Designing a minibinder against a bacterial thioredoxin-like protein

The target was a bacterial protein containing a thioredoxin-like fold, and the sequence used may represent a single domain of it.

Target sequence: MNIEIFSSPGCGKCGHAKEALRKLADDLNNKLGDDKIHWREVDILEEIDHAVELGVMSTPSIAIDGELIFTSLPSAQKLRTELESRLERDGNNLSDAGSTT

The site comprised a helical stretch (Ile48, Asp49, Ala51, Val52 and Glu53) and the loop residues Ser8 to Cys11, Ile44, Leu45 and Gly55 to Thr59.

Starting binder sequence: SHHLRAMLEVIRRAKRVLPHLAPAFDQIGENAANVAGNLRLLIGELRYFRRVLERQGRLHPKVAPQVEELIRMLDEIIAAAEEDLNN

Modelled complex:
């Protein structure tokens, strides 16, 4: 699973969005015991054509496997639910991962 | 800056041509205002807005002539801003 978080220098919310994604990706990869989630920050001013052709107009935005999924900052739970749903459709078992610790 | 003011005029016009995208155009203006003290970053925001409008002209052929006019206005702003950056 490849996640792109789109940001720009003028984006006041993008720091919090990146931190939330980093924490969630680390947590899910640890629960799976494998690096299933890869993510990167995309500066829309440095990768203009890529961002525009995906339909990114506002920041932060989140694309998952080349599809624009969030056009504004989702809640941490909404982002977690989306990633967990996609991982389970890909054949990963997260039922034990629903346990704390 | 007069470059930011010129950009915001194009944004105002873009909201009239594509009113359903007004919130997104306002966000582009806010991002540009937040970096207006850095001419290189402002030119980046101008170039991003230009590319956004190019895509919208392809998606909405009925307003393509109006979008092309907006792009011409942006190209004049970008040229002036790049001249200032190099001087």
């Amino acid at each position: 699973m490849n996640i792109e978080i789109f940001s720009s220098p003028g984006c006041g919310k993008c720091g919090h969005a990146k931190e939330a994604l980093r924490k969630l990706a680390d947590d899910l990869n640890n629960k799976l015991g494998d690096d299933k989630i890869h993510w990167r920050e995309v500066d829309i001013l440095e990768e203009i054509d890529h961002a525009v052709e995906l339909g990114v107009m506002s920041t932060p935005s989140i694309a998952i496997d080349g599809e624009l999924i969030f056009t504004s900052l989702p809640s941490a739970q909404k982002l977690r639910t989306e990633l967990e749903s996609r991982l389970e459709r890909d054949g990963n078992n997260l039922s034990d991962a629903g346990s704390t610790t | 800056s007069h470059h930011l003011r010129a950009m915001l005029e194009v944004i105002r016009r873009a909201k009239r041509v594509l009113p359903h995208l007004a919130p997104a155009f306002d966000q582009i203006g806010e991002n540009a205002a937040n970096v207006a003290g850095n001419l290189r970053l402002l030119i980046g925001e101008l170039r991003y807005f230009r590319r956004v409008l190019e895509r919208q002209g392809r998606l909405h052929p009925k307003v393509a002539p109006q979008v092309e006019e907006l792009i011409r206005m942006l190209d004049e702003i970008i040229a002036a801003a790049e001249e200032d950056l190099n001087n």

The 87-residue binder faced this site mainly with its second and third helices. Each design mutated the running best, initially this sequence. All structures and binding outcomes were computed predictions, not measurements. Below, residues belong to the binder unless marked as the target's.

1. After Arg51→Ile and Arg55→Ser in helix 3, predicted binding was reduced. Arg51 had lain against target Ile48 and Val52 and formed a salt bridge with target Asp49, whereas isoleucine reached only target Val52. Ser55 lost the arginine's packing and backbone hydrogen bond with that same valine, and the salt bridge from Arg58 to target Glu53 also disappeared. The shorter, uncharged side chains probably suited this acidic helix less well, though neither mutation was tested alone.

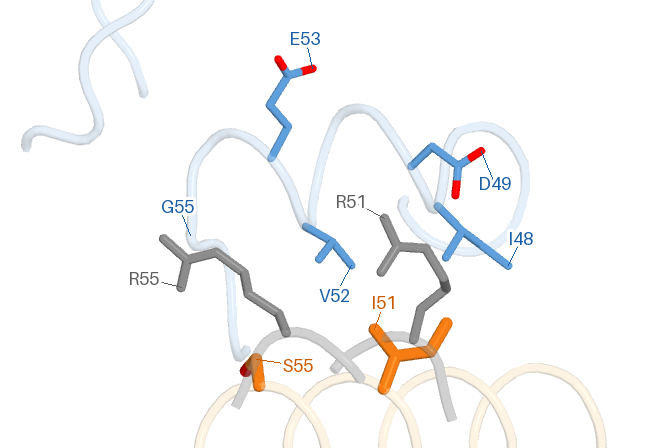
Arg51→Ile and Arg55→Ser beside target Ile48, Asp49, Val52 and Glu53, with old side chains gray, new ones orange and target residues blue. In every panel, a dashed line is a polar contact in that particular model; the text goes by what most predictions agree on, which may be fewer bonds.

2. With Val35→Leu in helix 2 and Glu45→Tyr in helix 3, the binder was predicted to outperform the running best. Leu35 touched target Pro9, as valine had. Glu45 had met only target Leu45; tyrosine kept that contact, packed against target Ser8 and Pro9, and hydrogen-bonded to the serine and the proline's backbone. An uncharged side chain may fit better beside proline and leucine, but the credit could not be divided. Both mutations were carried forward.

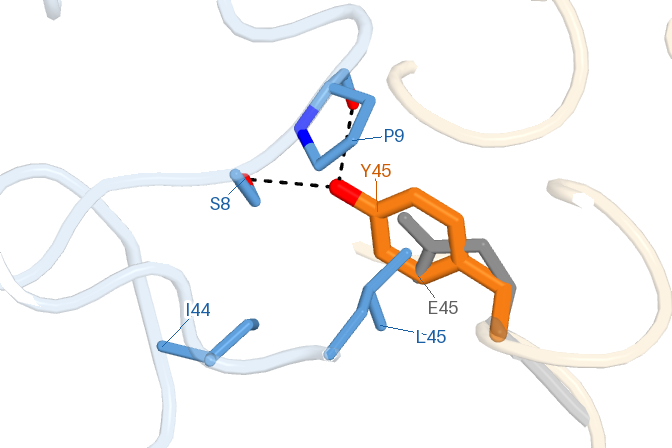
Glu45→Tyr with target Ser8, Pro9, Ile44 and Leu45.

3. For Leu35→Val and Tyr48→Phe, modelled binding improved relative to the running best. The restored Val35 still touched target Pro9. In helix 3, Phe48 gave up tyrosine's hydrogen bond to the backbone of target Val56 and its contact with target Leu45, but kept target Ile44, Ile48 and Val52 and added target Met57. This hydrophobic patch plausibly preferred a ring without a hydroxyl, although that change was not isolated. Both mutations were kept.

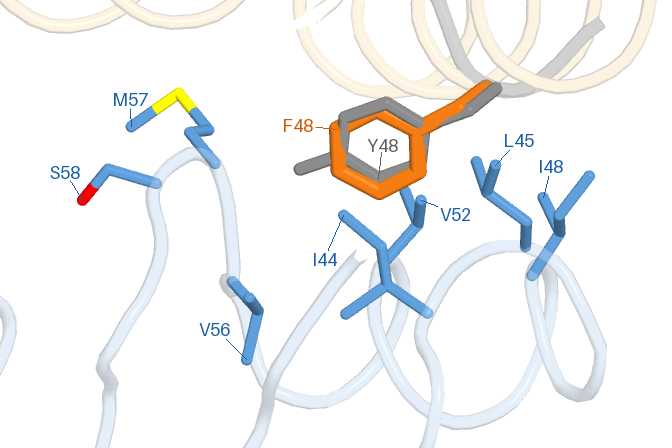
Tyr48→Phe among target Ile44, Ile48, Val52, Val56 and Met57.

4. Binding after Ala24→Leu in helix 2 was predicted to weaken. Both side chains rested on target Met57, so the extra bulk found no new partner. Space there may be limited, but the contacts alone did not explain the decline.

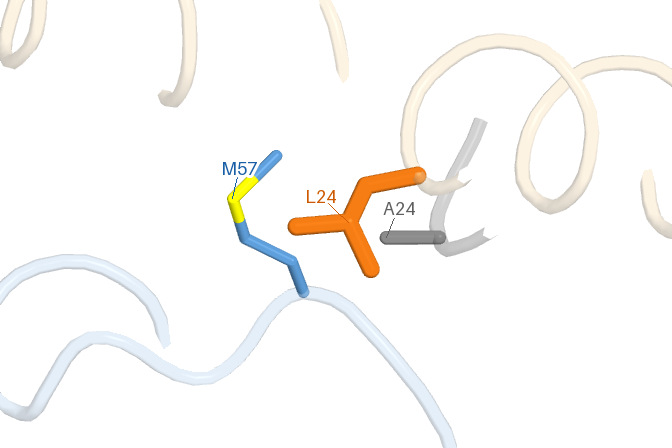
Ala24→Leu beside target Met57.

5. The design carrying Gly44→Ile in helix 3 was expected to underperform the running best. Glycine had only grazed target Leu45 and Ile48. Isoleucine packed against that leucine, and Asn31 gained a hydrogen bond to target Thr59. These gains left the result unexplained; perhaps the branched side chain disturbed how the helix sat.

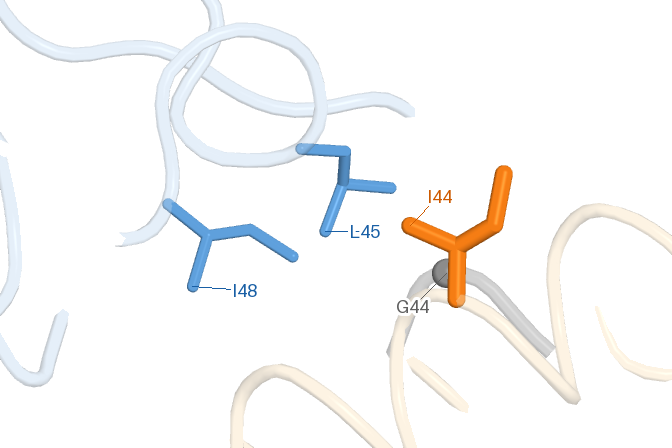
Gly44→Ile near target Leu45 and Ile48.

6. With Leu41→Tyr and Tyr45→Gln in helix 3, computed binding stayed about level with the running best. Tyr41 took over leucine's contact with target Pro9. Gln45 reproduced tyrosine's hydrogen bonds to target Ser8 and the backbone of target Pro9, along with its packing against target Leu45, suggesting that position 45 did not require a ring. Neither mutation was retained.

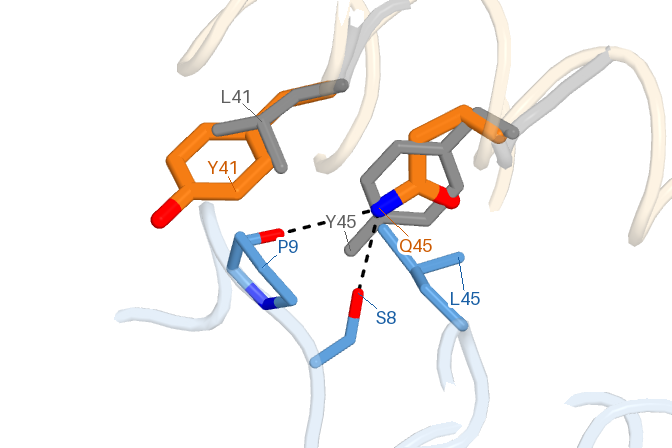
Leu41→Tyr and Tyr45→Gln with target Ser8, Pro9 and Leu45.

7. Predicted binding after Arg51→Lys was essentially unchanged. Lysine preserved the packing against target Ile48 and Val52 and the salt bridge to target Asp49, though not the one arginine made to target Glu53 in this comparison. Either long, positive side chain seemed adequate, and Arg51 stayed.

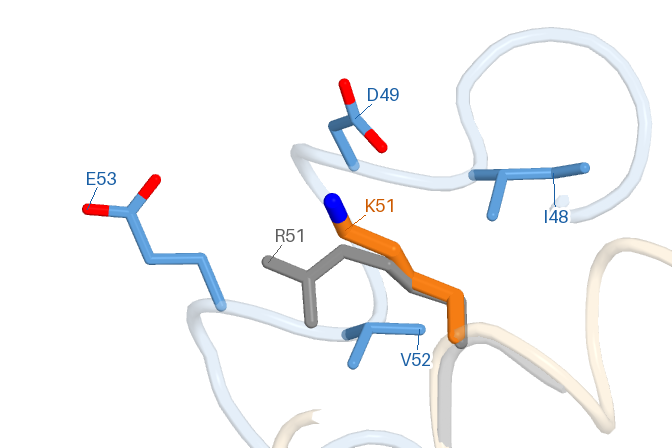
Arg51→Lys with target Ile48, Asp49, Val52 and Glu53.

8. Given Phe48→Met and Arg55→Lys, the binder fell behind the running best in the predictions. Met48 held on to target Ile44 and Ile48 but lost target Val52 and Met57. Lys55 kept arginine's contacts and added a hydrogen bond to the backbone of target Glu53, while Gln27 lost its bond to the backbone of target Thr59. Poorer coverage of the hydrophobic patch was a plausible cause, though not an isolated one.

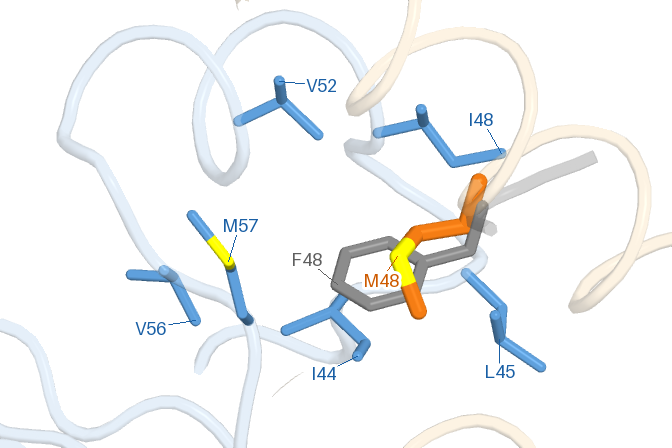
Phe48→Met among target Ile44, Ile48, Val52 and Met57.

9. For Tyr45→Trp and Val52→Tyr in helix 3, modelled binding deteriorated sharply. Trp45 lay against target Ile44 and Leu45, without tyrosine's hydrogen bonds to target Ser8 and Pro9, while Tyr52 remained on target Met57. Despite new contacts elsewhere, Leu21 left that methionine, and Gln27 and Asn34 lost their bonds to the target backbone. One or both larger rings may have shifted the binder.

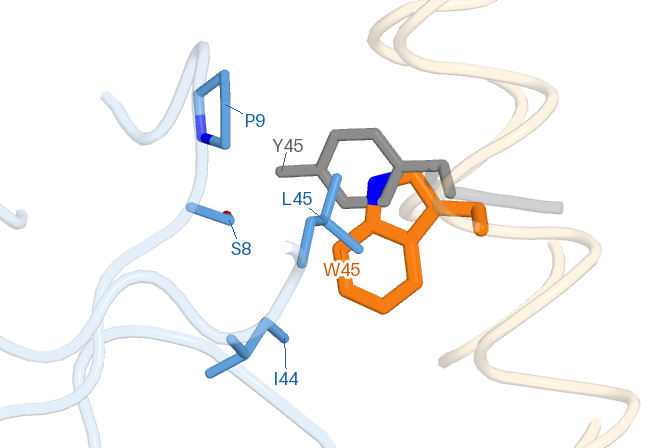
Tyr45→Trp with target Ser8, Pro9, Ile44 and Leu45.

10. After Asn34→Glu and Val35→Ile in helix 2, expected binding was about the same. Glu34 touched target Gly10 without asparagine's hydrogen bond to its backbone, and Ile35 replaced valine against target Pro9. That bond appeared dispensable in this pairing. Neither mutation was adopted.

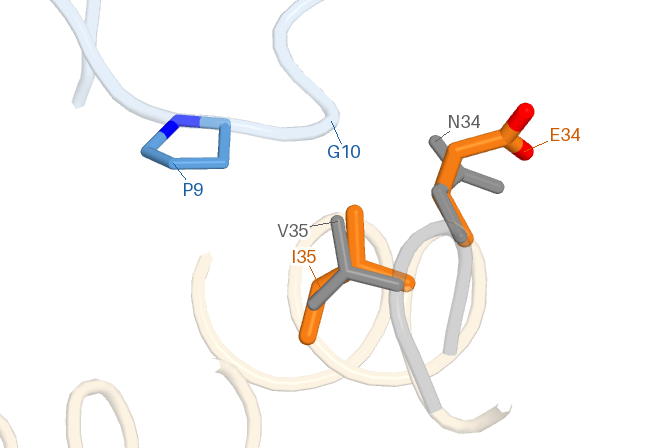
Asn34→Glu and Val35→Ile beside target Pro9 and Gly10.

11. The design with Asn34→Thr and Phe48→Asp was predicted to perform far below the running best. No reliable bound arrangement emerged, so its contacts could not be read. Asn34 had bonded to target Gly10, and Phe48 had covered the hydrophobic patch. Since design 10 tolerated a change at position 34, the likelier cause was the aspartate, whose charge would be costly to bury among nonpolar residues.

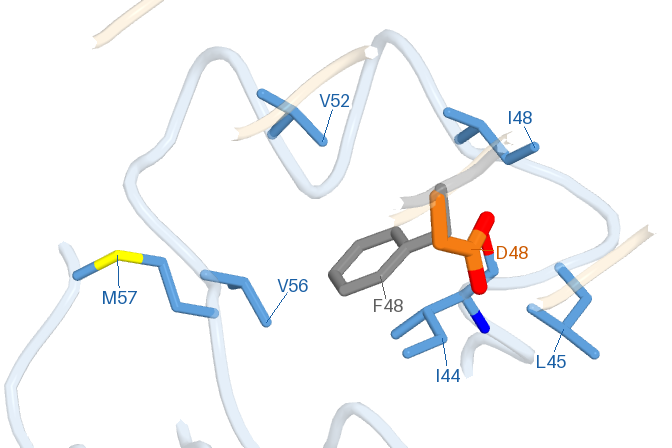
Phe48→Asp laid onto the earlier design's pose, with target Ile44, Ile48, Val52 and Met57.

12. With Leu41→Phe, computed binding remained close to that of the running best. Both residues leaned on target Pro9, so an aromatic ring apparently added little to this nonpolar contact. Leu41 was kept.

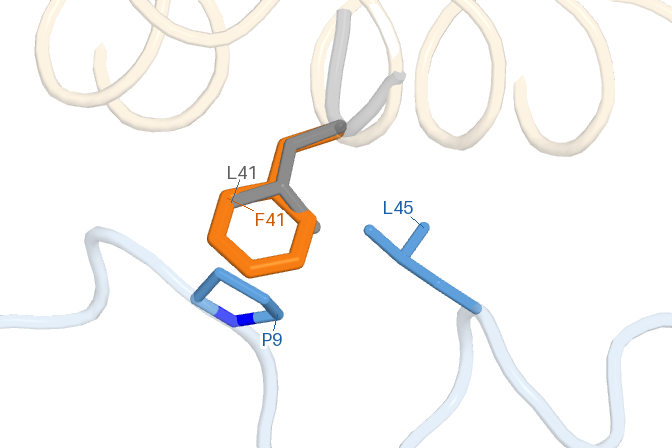
Leu41→Phe near target Pro9 and Leu45.

13. Binding after Pro23→Gly in helix 2 and Arg58→Lys in helix 3 showed little predicted change. Neither residue at position 23 made lasting contact with the target, and Lys58 lost arginine's salt bridge to target Glu53. That bridge probably contributed little, as is common for charge pairs exposed to water. The running best stood.

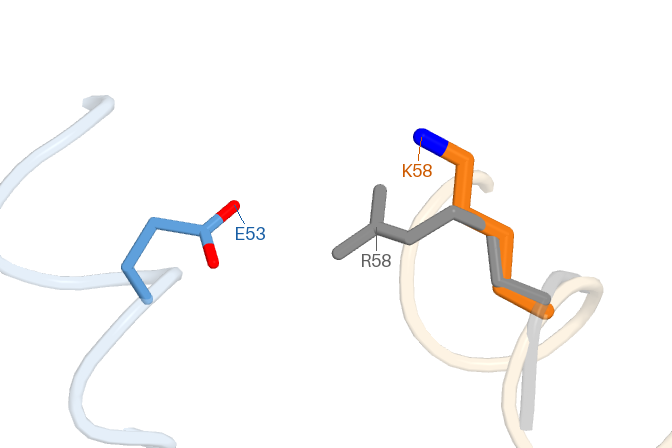
Arg58→Lys with target Glu53.

14. Carrying Gln27→Asn in helix 2, the binder was predicted to surpass the running best. Asparagine, one methylene shorter, preserved both the packing against target Ser58 and the hydrogen bond to the backbone of target Thr59. Nearby, Asn31 gained contact with target Cys11 and a hydrogen bond to target Thr59. The shorter amide may have let helix 2 settle better against these loops. The mutation was carried forward.

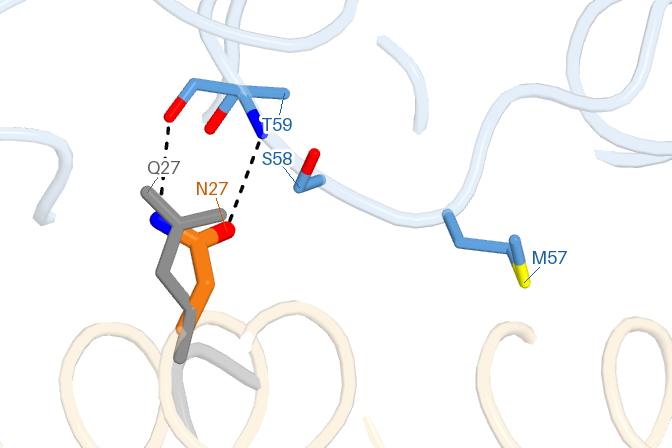
Gln27→Asn beside target Met57, Ser58 and Thr59.

15. For Val35→Leu and Tyr45→Ile, modelled binding held roughly steady. Leu35 stayed on target Pro9. Ile45 retained only target Leu45, losing tyrosine's hydrogen bonds, while Phe48 gained contact with target Val56. Nonpolar packing could apparently stand in for those bonds. Neither mutation was kept.

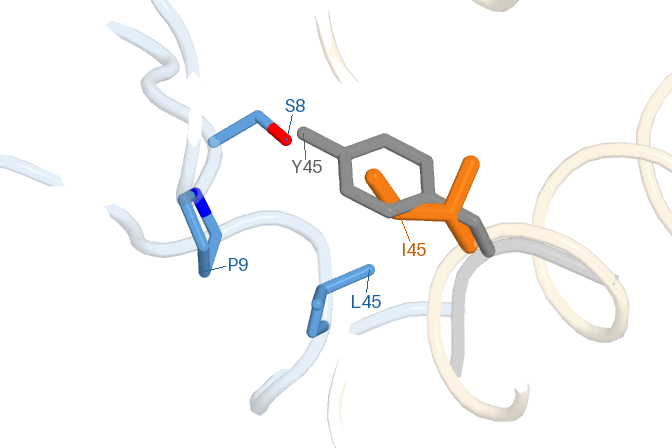
Tyr45→Ile with target Ser8, Pro9 and Leu45.

16. After Asn27→Leu and Arg58→Leu, predicted binding was reduced. Leu27 touched target Ser58, but its side chain could not hydrogen-bond to target Thr59, and Asn31 lost its packing against target Gly10 and Cys11. Leu58 gave up the bridge to target Glu53. Because design 13 tolerated losing that bridge, position 27 was the likelier cause.

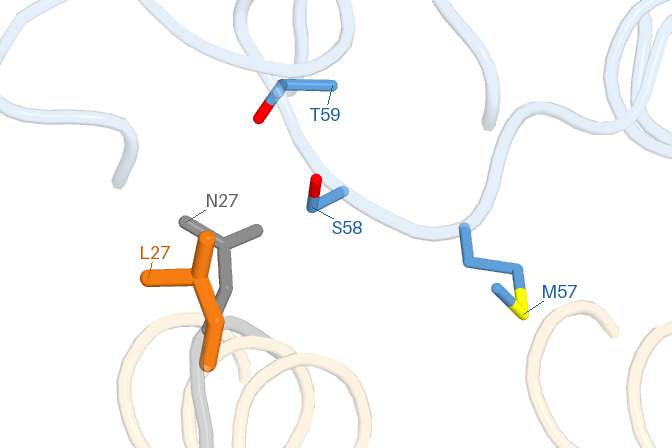
Asn27→Leu beside target Met57, Ser58 and Thr59.

17. The design with Asn27→Glu was expected to underperform the running best. Glutamate still met target Ser58 but lost the hydrogen bond to the backbone of target Thr59. Unlike the amides of asparagine and glutamine, a carboxylate cannot donate a hydrogen bond, which may explain the preference.

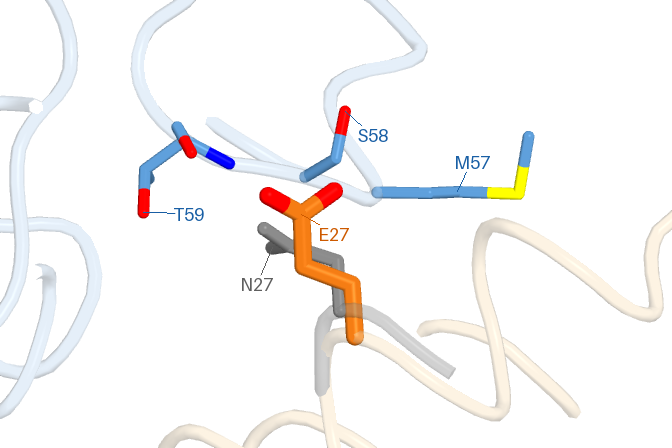
Asn27→Glu beside target Met57, Ser58 and Thr59.

18. With Ala24→His and Val52→Trp, computed binding deteriorated relative to the running best. Both positions still contacted target Met57, and His24 added a hydrogen bond to target Ser58, but Phe48 lost touch with the methionine. Crowding around it would be consistent with designs 4 and 9, although the two mutations were not separated.

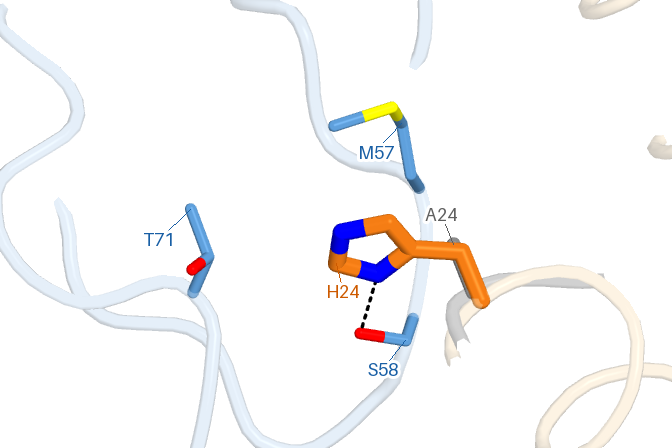
Ala24→His with target Met57, Ser58 and Thr71.

The overall best was design 14, which combined Gln27→Asn, Glu45→Tyr and Tyr48→Phe. It was predicted to bind far better than the starting binder, through a confidently modelled interface.

Final binder sequence: SHHLRAMLEVIRRAKRVLPHLAPAFDNIGENAANVAGNLRLLIGYLRFFRRVLERQGRLHPKVAPQVEELIRMLDEIIAAAEEDLNN

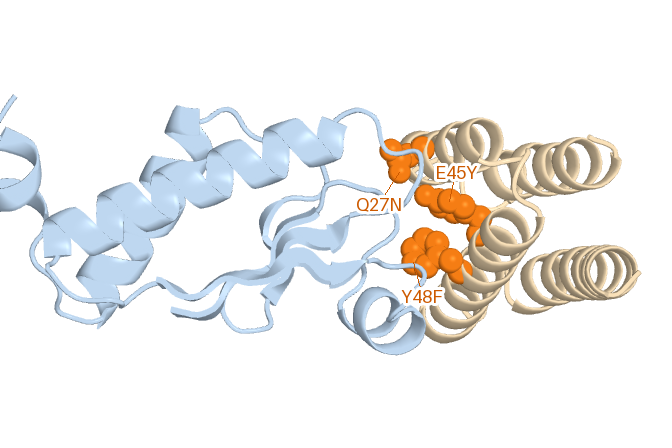
The final complex, with the target pale blue, the binder pale orange and side chains that differ from the start as orange spheres.

The predictions favored a nonpolar aromatic ring at position 48, spanning target Ile44, Ile48, Val52 and Met57, with the binder's Leu21 and compact Ala24 and Val52 around that methionine. Along the target loops they favored a short neutral amide at position 27, accompanied by hydrogen bonding from Asn31. Position 45 was served by tyrosine, with glutamine or isoleucine comparable in paired mutations, while positions 35 and 41 accepted several hydrophobic side chains against target Pro9. Long, positive residues at positions 51 and 55 appeared to suit the acidic target helix, whereas the salt bridge from position 58 seemed optional.

The predictions argued against bulk at positions 24 and 44 and glutamate at 27. On the less direct evidence of paired mutations, they also disfavored leucine at 27, tryptophan at 45, large rings at 52, shorter uncharged residues at 51 and 55, and methionine or especially aspartate at 48.